A binder aimed at this site on ClpS, the ATP-dependent Clp protease adapter protein from the Terrabacteria group, faced two kinds of chemistry at once. Helices presented aromatic and aliphatic side chains among charged ones, while a neighbouring loop offered aspartates, asparagines and backbone groups. Covering greasy surface is generally favorable, but any polar group buried along with it needs a new partner in place of water.

The target sequence: MSTLTVTPVLGSGVETRNQTLKPWKVIVLNDDFNTFEHVARCLLKYIPNLTPDRAWELTNQIHNEGRAIVWVGSLEQAELYHEQLKREGLTLAPLENT

The starting nanobody: QVQLVESGGGVVQPGRSLRLSCAASGFLSSSDTMGWYRQAPGKQRELVASIIEFLGLTNYADSVKGRFTISRDNSKNTMYLQMNSLKPEDTAVYYCARVIYGGRISGGRKEYWGQGTQVTVSS

Folding the sequences together gives this model.
């Protein structure tokens, strides 16, 4: 069992070391159904502290790389965001903390 | 299929203003990224300003913040760059650019560039 420091959330500009806890990751995947606009708007709606610029960067990362980590943190919050994004029709990887 | 035509360049004295226009043929989606770039002789092309309308997102190069304003008029399929308080270092060829996405997140991207318009700021 290991612990890691929390990875920085979008918009902070401050890196934290990931040495105390392994935070849970909400990961959005590319798909053939959603538009760029819908993905970006959903990220802005549900992911806290996300700027329009960062939401657009994440949306393009999903397009270019097939996936993006859109939030990192506690299991309880990750489950909430994962459910909210899934309800909007986005394609999500299973939650993971590794 | 998508054509971009810049206009509004010219020779002006320092401290004056110019307004560049970029007329686009074809459909302008609110999800397209539009922007202005410039290239001075012997230098690399640099971003001046960009806009993504549906996000309310505009970005400016530090060297032009507070002096330049990008805008769109969708009824005319035209993007503008209002350039105030012009300086000799703003002298360059100005290009408009558009990135078109394929609609769906899995779709392709294409970039389109205008031919450029010369802006010369000299006394």
């Amino acid at each position: 069992m290991s612990t890691l420091t929390v990875t920085p959330v979008l918009g902070s500009g401050v890196e934290t070391r990931n040495q105390t806890l392994k935070p849970w990751k909400v990961i959005v995947l590319n798909d053939d159904f959603n538009t760029f606009e819908h993905v970006a708007r959903c990220l802005l709606k549900y992911i806290p502290n996300l700027t329009p610029d960062r939401a657009w960067e994440l949306t393009n990362q999903i397009h270019n790389e097939g996936r993006a980590i859109v939030w990192v943190g506690s299991l309880e919050q990750a489950e909430l965001y994962h459910e909210q994004l899934k309800r909007e029709g986005l394609t999500l990887a299973p939650l993971e903390n590794t | 299929q998508v054509q971009l035509v810049e206009s509004g360049g010219g020779v002006v004295q320092p401290g004056r203003s110019l307004r560049l226009s970029c007329a686009a043929s074809g459909f302008l989606s609110s999800s397209d990224t539009m922007g202005w770039y410039r290239q001075a002789p012997g230098k690399q092309r640099e971003l001046v300003a960009s806009i993504i309308e549906f996000l309310g997102l505009t970005n400016y190069a530090d060297s032009v913040k507070g002096r330049f304003t990008i805008s769109r008029d969708n009824s005319k399929n035209t993007m503008y760059l209002q350039m105030n308080s012009l300086k000799p270092e703003d002298t360059a060829v100005y290009y408009c650019a558009r990135v078109i996405y394929g609609g769906r997140i899995s779709g392709g991207r294409k970039e389109y560039w205008g031919q450029g318009t010369q802006v010369t700021v000299s006394s």

All structures and binding effects described here were computed, and nothing was measured. Numbering runs sequentially along each chain and follows no antibody scheme.

In the starting model, the binder's Ile52, Phe54 and Leu55 in CDR2 joined Tyr101 in CDR3 around target Trp56. Further along CDR3, Ile105 lay against target Asp31, Phe36, Thr59, Ile62 and His63, while its neighbours hydrogen-bonded to the target's loop. Each candidate was compared with the parent sequence, meaning the best design up to that point.

L57K+I105N+R109H gave a large predicted loss. No reliable pose emerged, so only the old contacts offered clues. Asparagine put a polar amide where the binder's Ile105 had covered target Phe36 and Ile62, a plausible cost, though the side chains that met target Asp53 and Asn60 changed too.

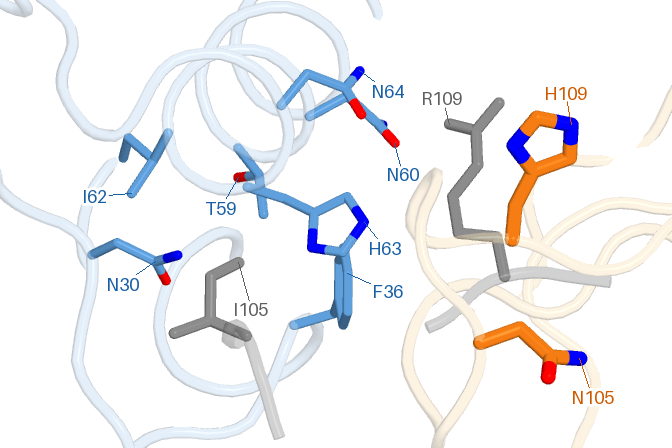
I105N and R109H laid onto the parent's pose near target Phe36, Asn60, Ile62 and His63, with old side chains gray, new ones orange and target residues blue. Dashes in these pictures mark polar contacts in a single prediction; the text goes by what most predictions agree on, which may be fewer bonds.

S31R+Y101R+G103D was expected to hurt badly, and the binder could not be placed with confidence. Its Tyr101 had contacted target Phe36, Trp56 and Asn60, and Gly103 had shared a backbone hydrogen bond with target Phe36. Crowding new charges around this aromatic surface may have been the trouble.

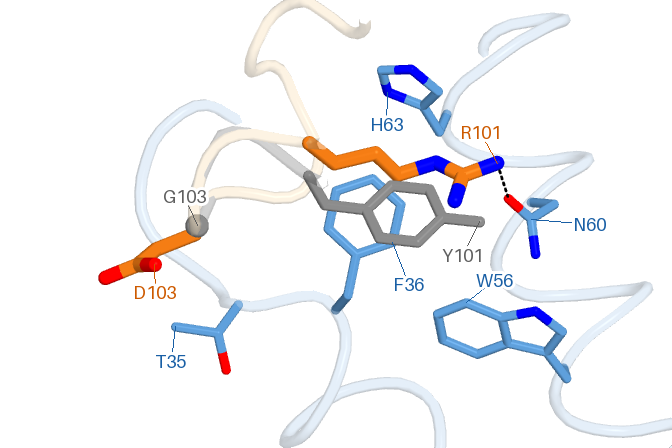
Y101R and G103D beside target Phe36, Trp56 and Asn60.

With S30G+S31D, in CDR1, the result was a predicted loss. Both serines had only grazed target Glu37. Aspartate might have repelled that carboxylate, or glycine loosened the loop, but the new pose was too uncertain to tell.

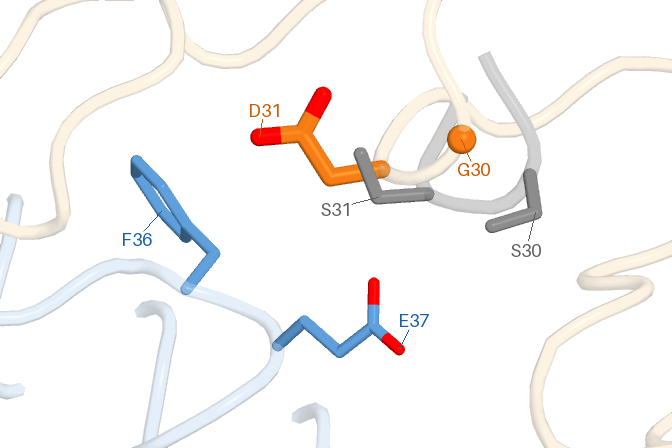
S30G and S31D laid onto the parent's pose near target Phe36 and Glu37.

G107S+G108P brought a predicted gain and became the parent sequence. The binder's Gly107 had hydrogen-bonded through its backbone to target His63, whereas Ser107 and Pro108 only brushed that residue. The contacts did not explain the gain, though replacing flexible glycines may have reduced the cost of ordering CDR3.

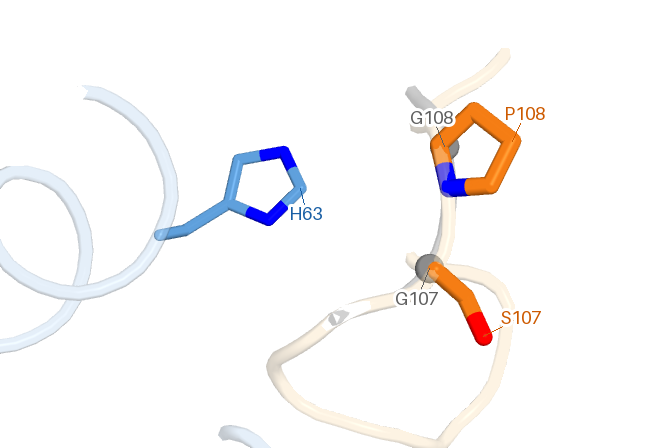
G107S and G108P next to target His63.

For F54S+L57F, the predicted loss was large, and no dependable pose remained. The binder's Phe54 had spanned target Glu37, Ala40, Arg41 and Trp56, far more surface than serine could cover. That was a likely cost, although the simultaneous change beside target Asp53 could have contributed.

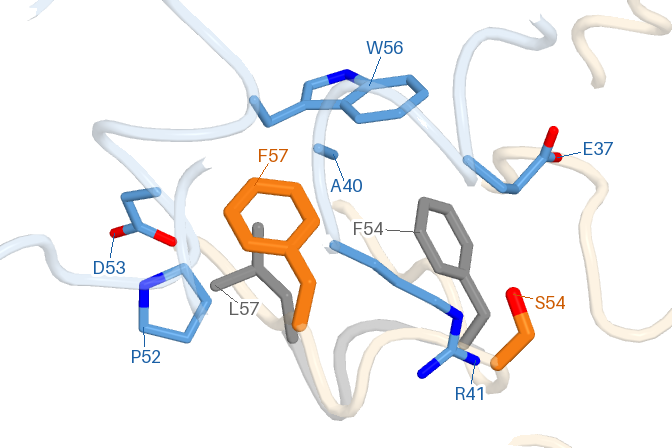
F54S and L57F with target Glu37, Ala40, Arg41, Asp53 and Trp56.

S107V+P108H was expected to hurt. Old and new residues made the same faint contacts with target Phe36 and His63, leaving no direct explanation. Perhaps the loop missed the backbone restraint of proline, or accommodated a branched valine poorly.

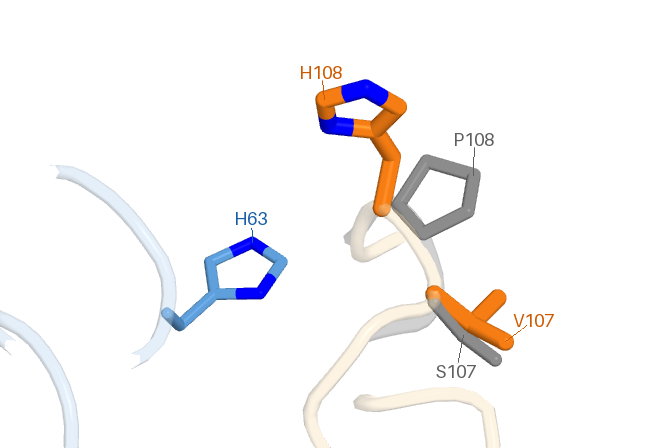
S107V and P108H next to target His63.

I52L+L55V+R109G produced a large predicted loss, with no trustworthy placement of the binder. Its Ile52 and Leu55 had rested against target Trp56, and Arg109, in this parent, against target Phe36. The CDR2 substitutions stayed hydrophobic but altered branching and reach, so shape may have mattered, as may the new glycine's flexibility.

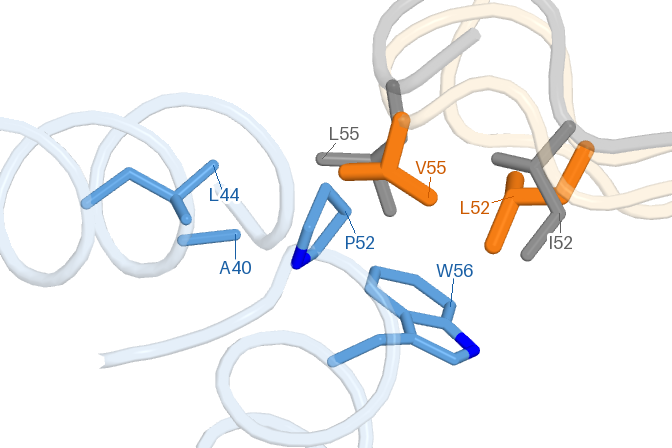
I52L and L55V near target Ala40, Leu44, Pro52 and Trp56.

T33E was expected to help, and it was carried forward. As a lone substitution it earned the credit, yet threonine and glutamate at this CDR1 position both merely skimmed target Trp56. An electrostatic effect or a change in loop support was possible, but no contact showed one.

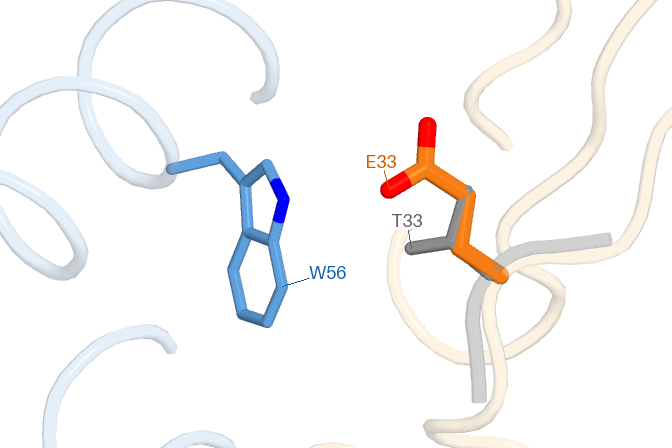
T33E beside target Trp56.

The candidate F54Y+I105L+R109G came out as a large predicted loss. The binder's Tyr54 kept target Glu37 and Arg41 but lost Ala40 and Trp56, suggesting that the added hydroxyl displaced the ring. Leu105 retained its backbone hydrogen bonds while shifting toward target Asn30, Val39 and Ile62. Gly109 gave up all of arginine's contacts, so the blame could not be assigned to one site.

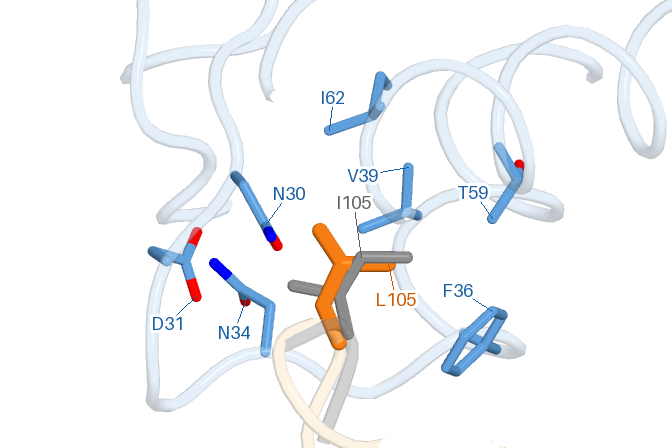
I105L among target Asn30, Asp31, Asn34, Phe36, Val39, Thr59 and Ile62.

G103E+S107T+R109P yielded a predicted gain and became the new parent sequence. The binder's Pro109 still lay against target Phe36 and His63, though arginine's hydrogen bonds to target Asn60 and Asn64 were gone. Glu103 and Thr107 made only light contact, while Ile105 exchanged target Thr59 for Val39 and Ile62. A stiffer loop may have seated that isoleucine better, but the credit belonged to the combination.

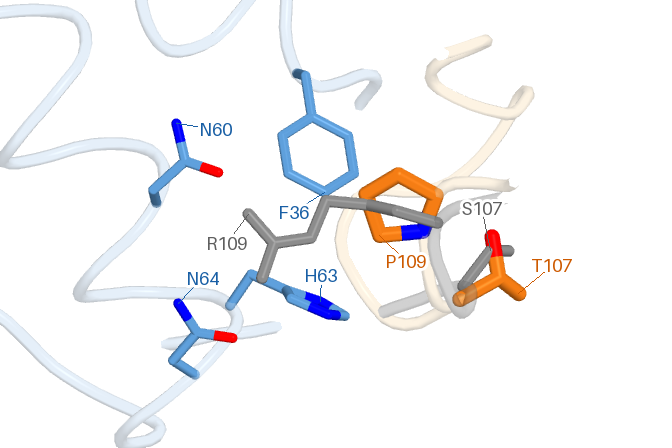
R109P and S107T near target Phe36, Asn60, His63 and Asn64.

F54Y+L55I+L57Y was expected to hurt severely. Once more, the binder's Tyr54 failed to reach target Ala40 and Trp56. Ile55 traded target Pro52 for Leu44, Tyr57 picked up that proline, and the binder's Pro109 came away from target Phe36. The repeated pattern cast suspicion on Tyr54 without isolating it.

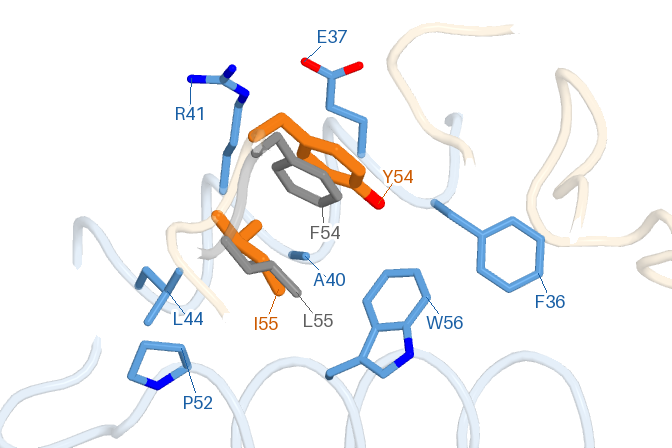
F54Y and L55I with target Glu37, Ala40, Arg41, Leu44, Pro52 and Trp56.

I52V alone led to a predicted loss. Valine still contacted target Trp56, and the binder's Leu57 now did too. Because valine is one carbon smaller than isoleucine, a looser fit against the indole ring was a reasonable inference.

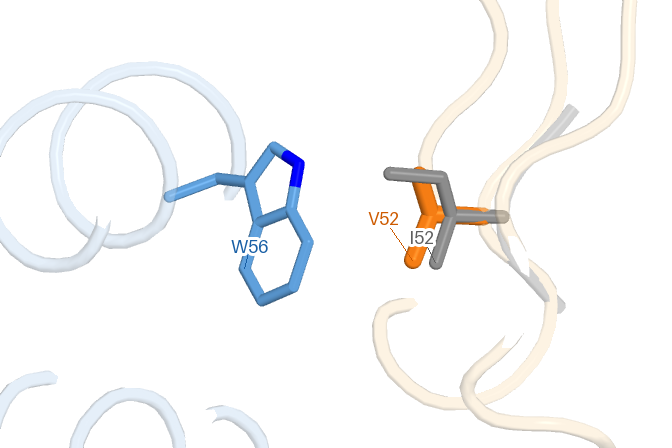
I52V against target Trp56.

For S30G+L57F+R104T, the prediction was a loss. The binder's Thr104 touched target Asp32 and Phe33 but lacked arginine's hydrogen bond to the Asp32 backbone. Phe57 added contact with target Pro52, while Phe54 stopped packing against target Ala40 and Arg41. New hydrogen bonds to target Glu37 and Arg41 apparently did not compensate.

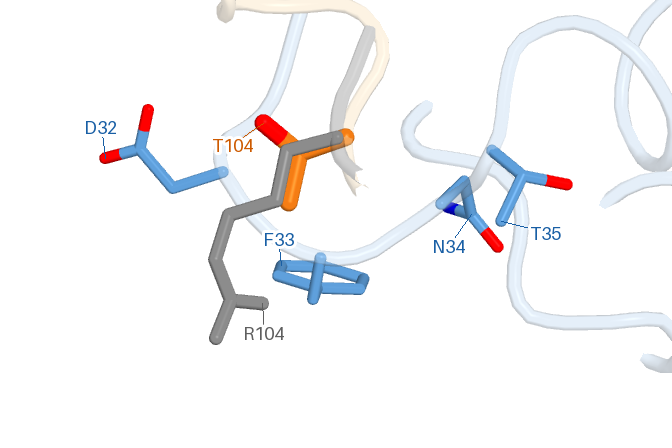
R104T beside target Asp32, Phe33, Asn34 and Thr35.

L55I+R104N+I105T was expected to hurt. The binder's Asn104 preserved the bond to target Asp32, and Thr105 added hydrogen bonds to target Asn30 and Asp31 but no longer reached Val39 or Ile62. Polar bonds seemed a poor exchange for hydrophobic burial. CDR2 also changed, however, with Ile55 turning to target Leu44 and Phe54 losing part of its packing.

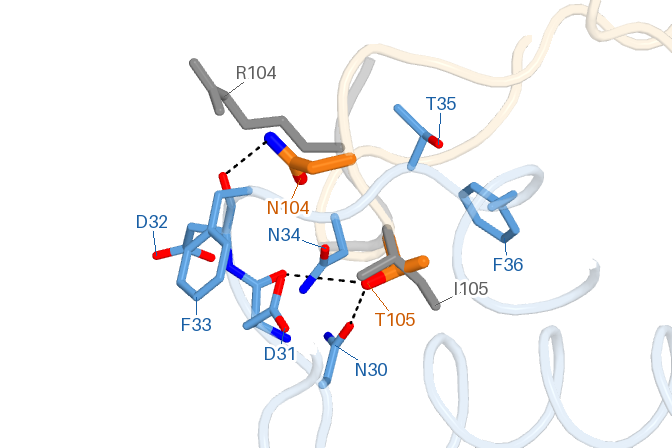
I105T and R104N along target Asn30, Asp31, Asp32, Asn34 and Phe36.

F54Y+L57D+R104S resulted in a large predicted loss and no convincing pose. The binder's Leu57 had rested on target Asp53, so aspartate there risked charge repulsion. The candidate also altered the ring at position 54 and removed the arginine that had engaged target Asp32.

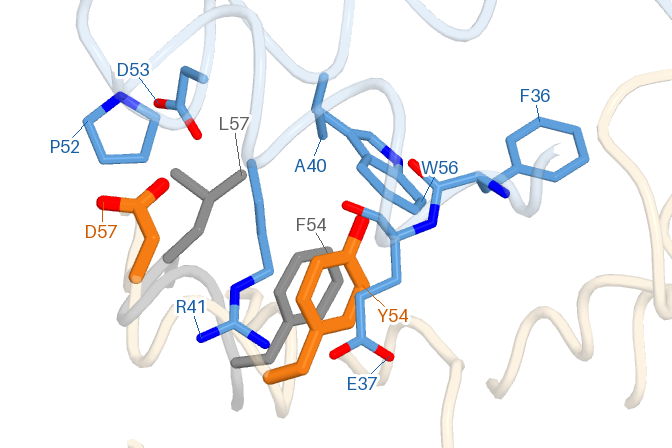
F54Y and L57D near target Glu37, Arg41, Asp53 and Trp56.

I52Q+Y101R+I105V was expected to hurt greatly. The complex could not be modelled reliably, but all three original residues had covered target Trp56, Phe36 or both. Making two of them polar and shortening the third probably undermined both hydrophobic patches.

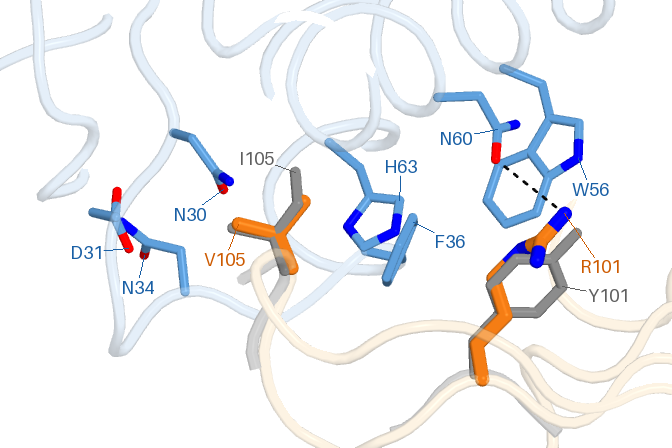
I105V and Y101R with target Asn34, Phe36, Trp56 and His63.

E103G+T107E left predicted binding essentially unchanged, and the parent sequence was kept. Both positions made only glancing contact before and after, while the binder's Ser106 added a backbone hydrogen bond to target Asn30. These peripheral sites appeared tolerant, unless opposing effects cancelled.

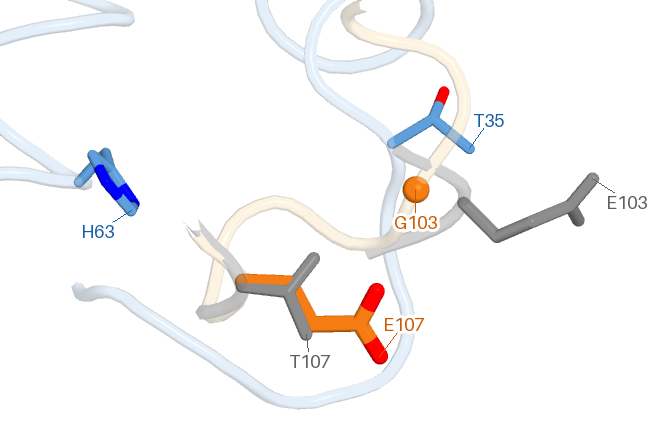
E103G and T107E near target Thr35 and His63.

With E33R+L55I+E103P came a predicted loss. The binder's Arg33 lost the faint contact with target Trp56, Ile55 added target Leu44, and Pro103 stayed peripheral. These contacts explained little. Reversing the charge of the favorable Glu33 was one possible cause, though it was not tested alone.

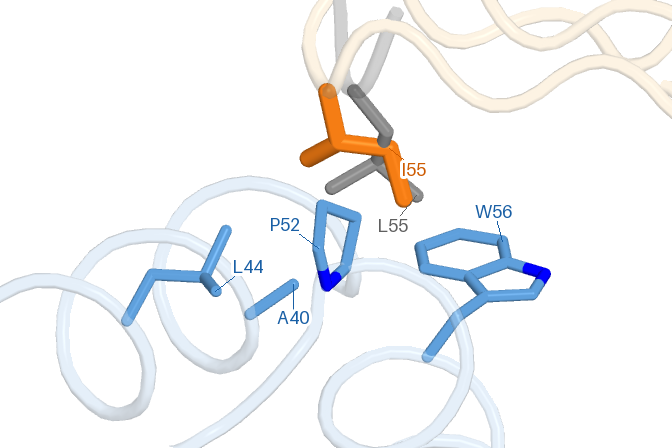
L55I among target Ala40, Leu44, Pro52 and Trp56.

The best design of the series carried T33E+G103E+G107T+G108P+R109P relative to the start. Together these gave a large predicted gain and a confidently modelled interface.

Its sequence: QVQLVESGGGVVQPGRSLRLSCAASGFLSSSDEMGWYRQAPGKQRELVASIIEFLGLTNYADSVKGRFTISRDNSKNTMYLQMNSLKPEDTAVYYCARVIYGERISTPPKEYWGQGTQVTVSS

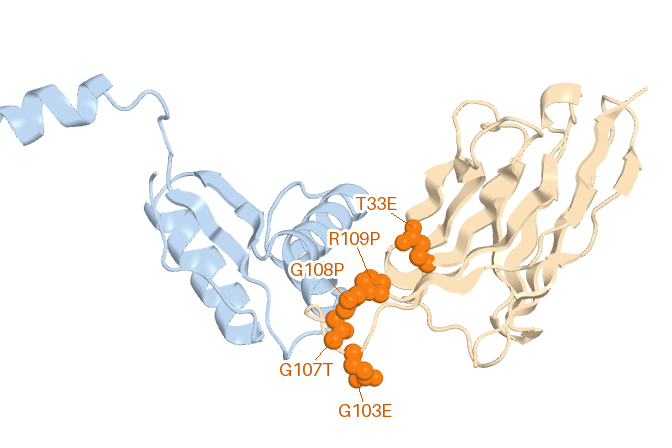
The whole final complex, with the target pale blue, the binder pale orange and side chains that differ from the start as orange spheres.

For this target, the predictions favored closely fitted hydrophobic side chains around Trp56 and Phe36. On the binder, that meant isoleucine at 52, phenylalanine at 54, leucines at 55 and 57, and Tyr101 bridging the two target rings. Ile105 supplied a branched side chain for target Phe36, Val39 and Ile62, while its backbone, Arg104 and Ser106 hydrogen-bonded to the target's acidic loop. Around this core, the models preferred glutamate at binder position 33 and a CDR3 with prolines at 108 and 109, with apparent latitude at 103 and 107.

Only the preferences at binder positions 33 and 52 rested on single substitutions. With that caution, the predictions argued against shrinking the core side chains or making them polar, adding a hydroxyl to Phe54, branching position 55 closer to the backbone, or placing carboxylates beside target Glu37 and Asp53. They favored preserving the hydrophobic fit over trading it for extra hydrogen bonds.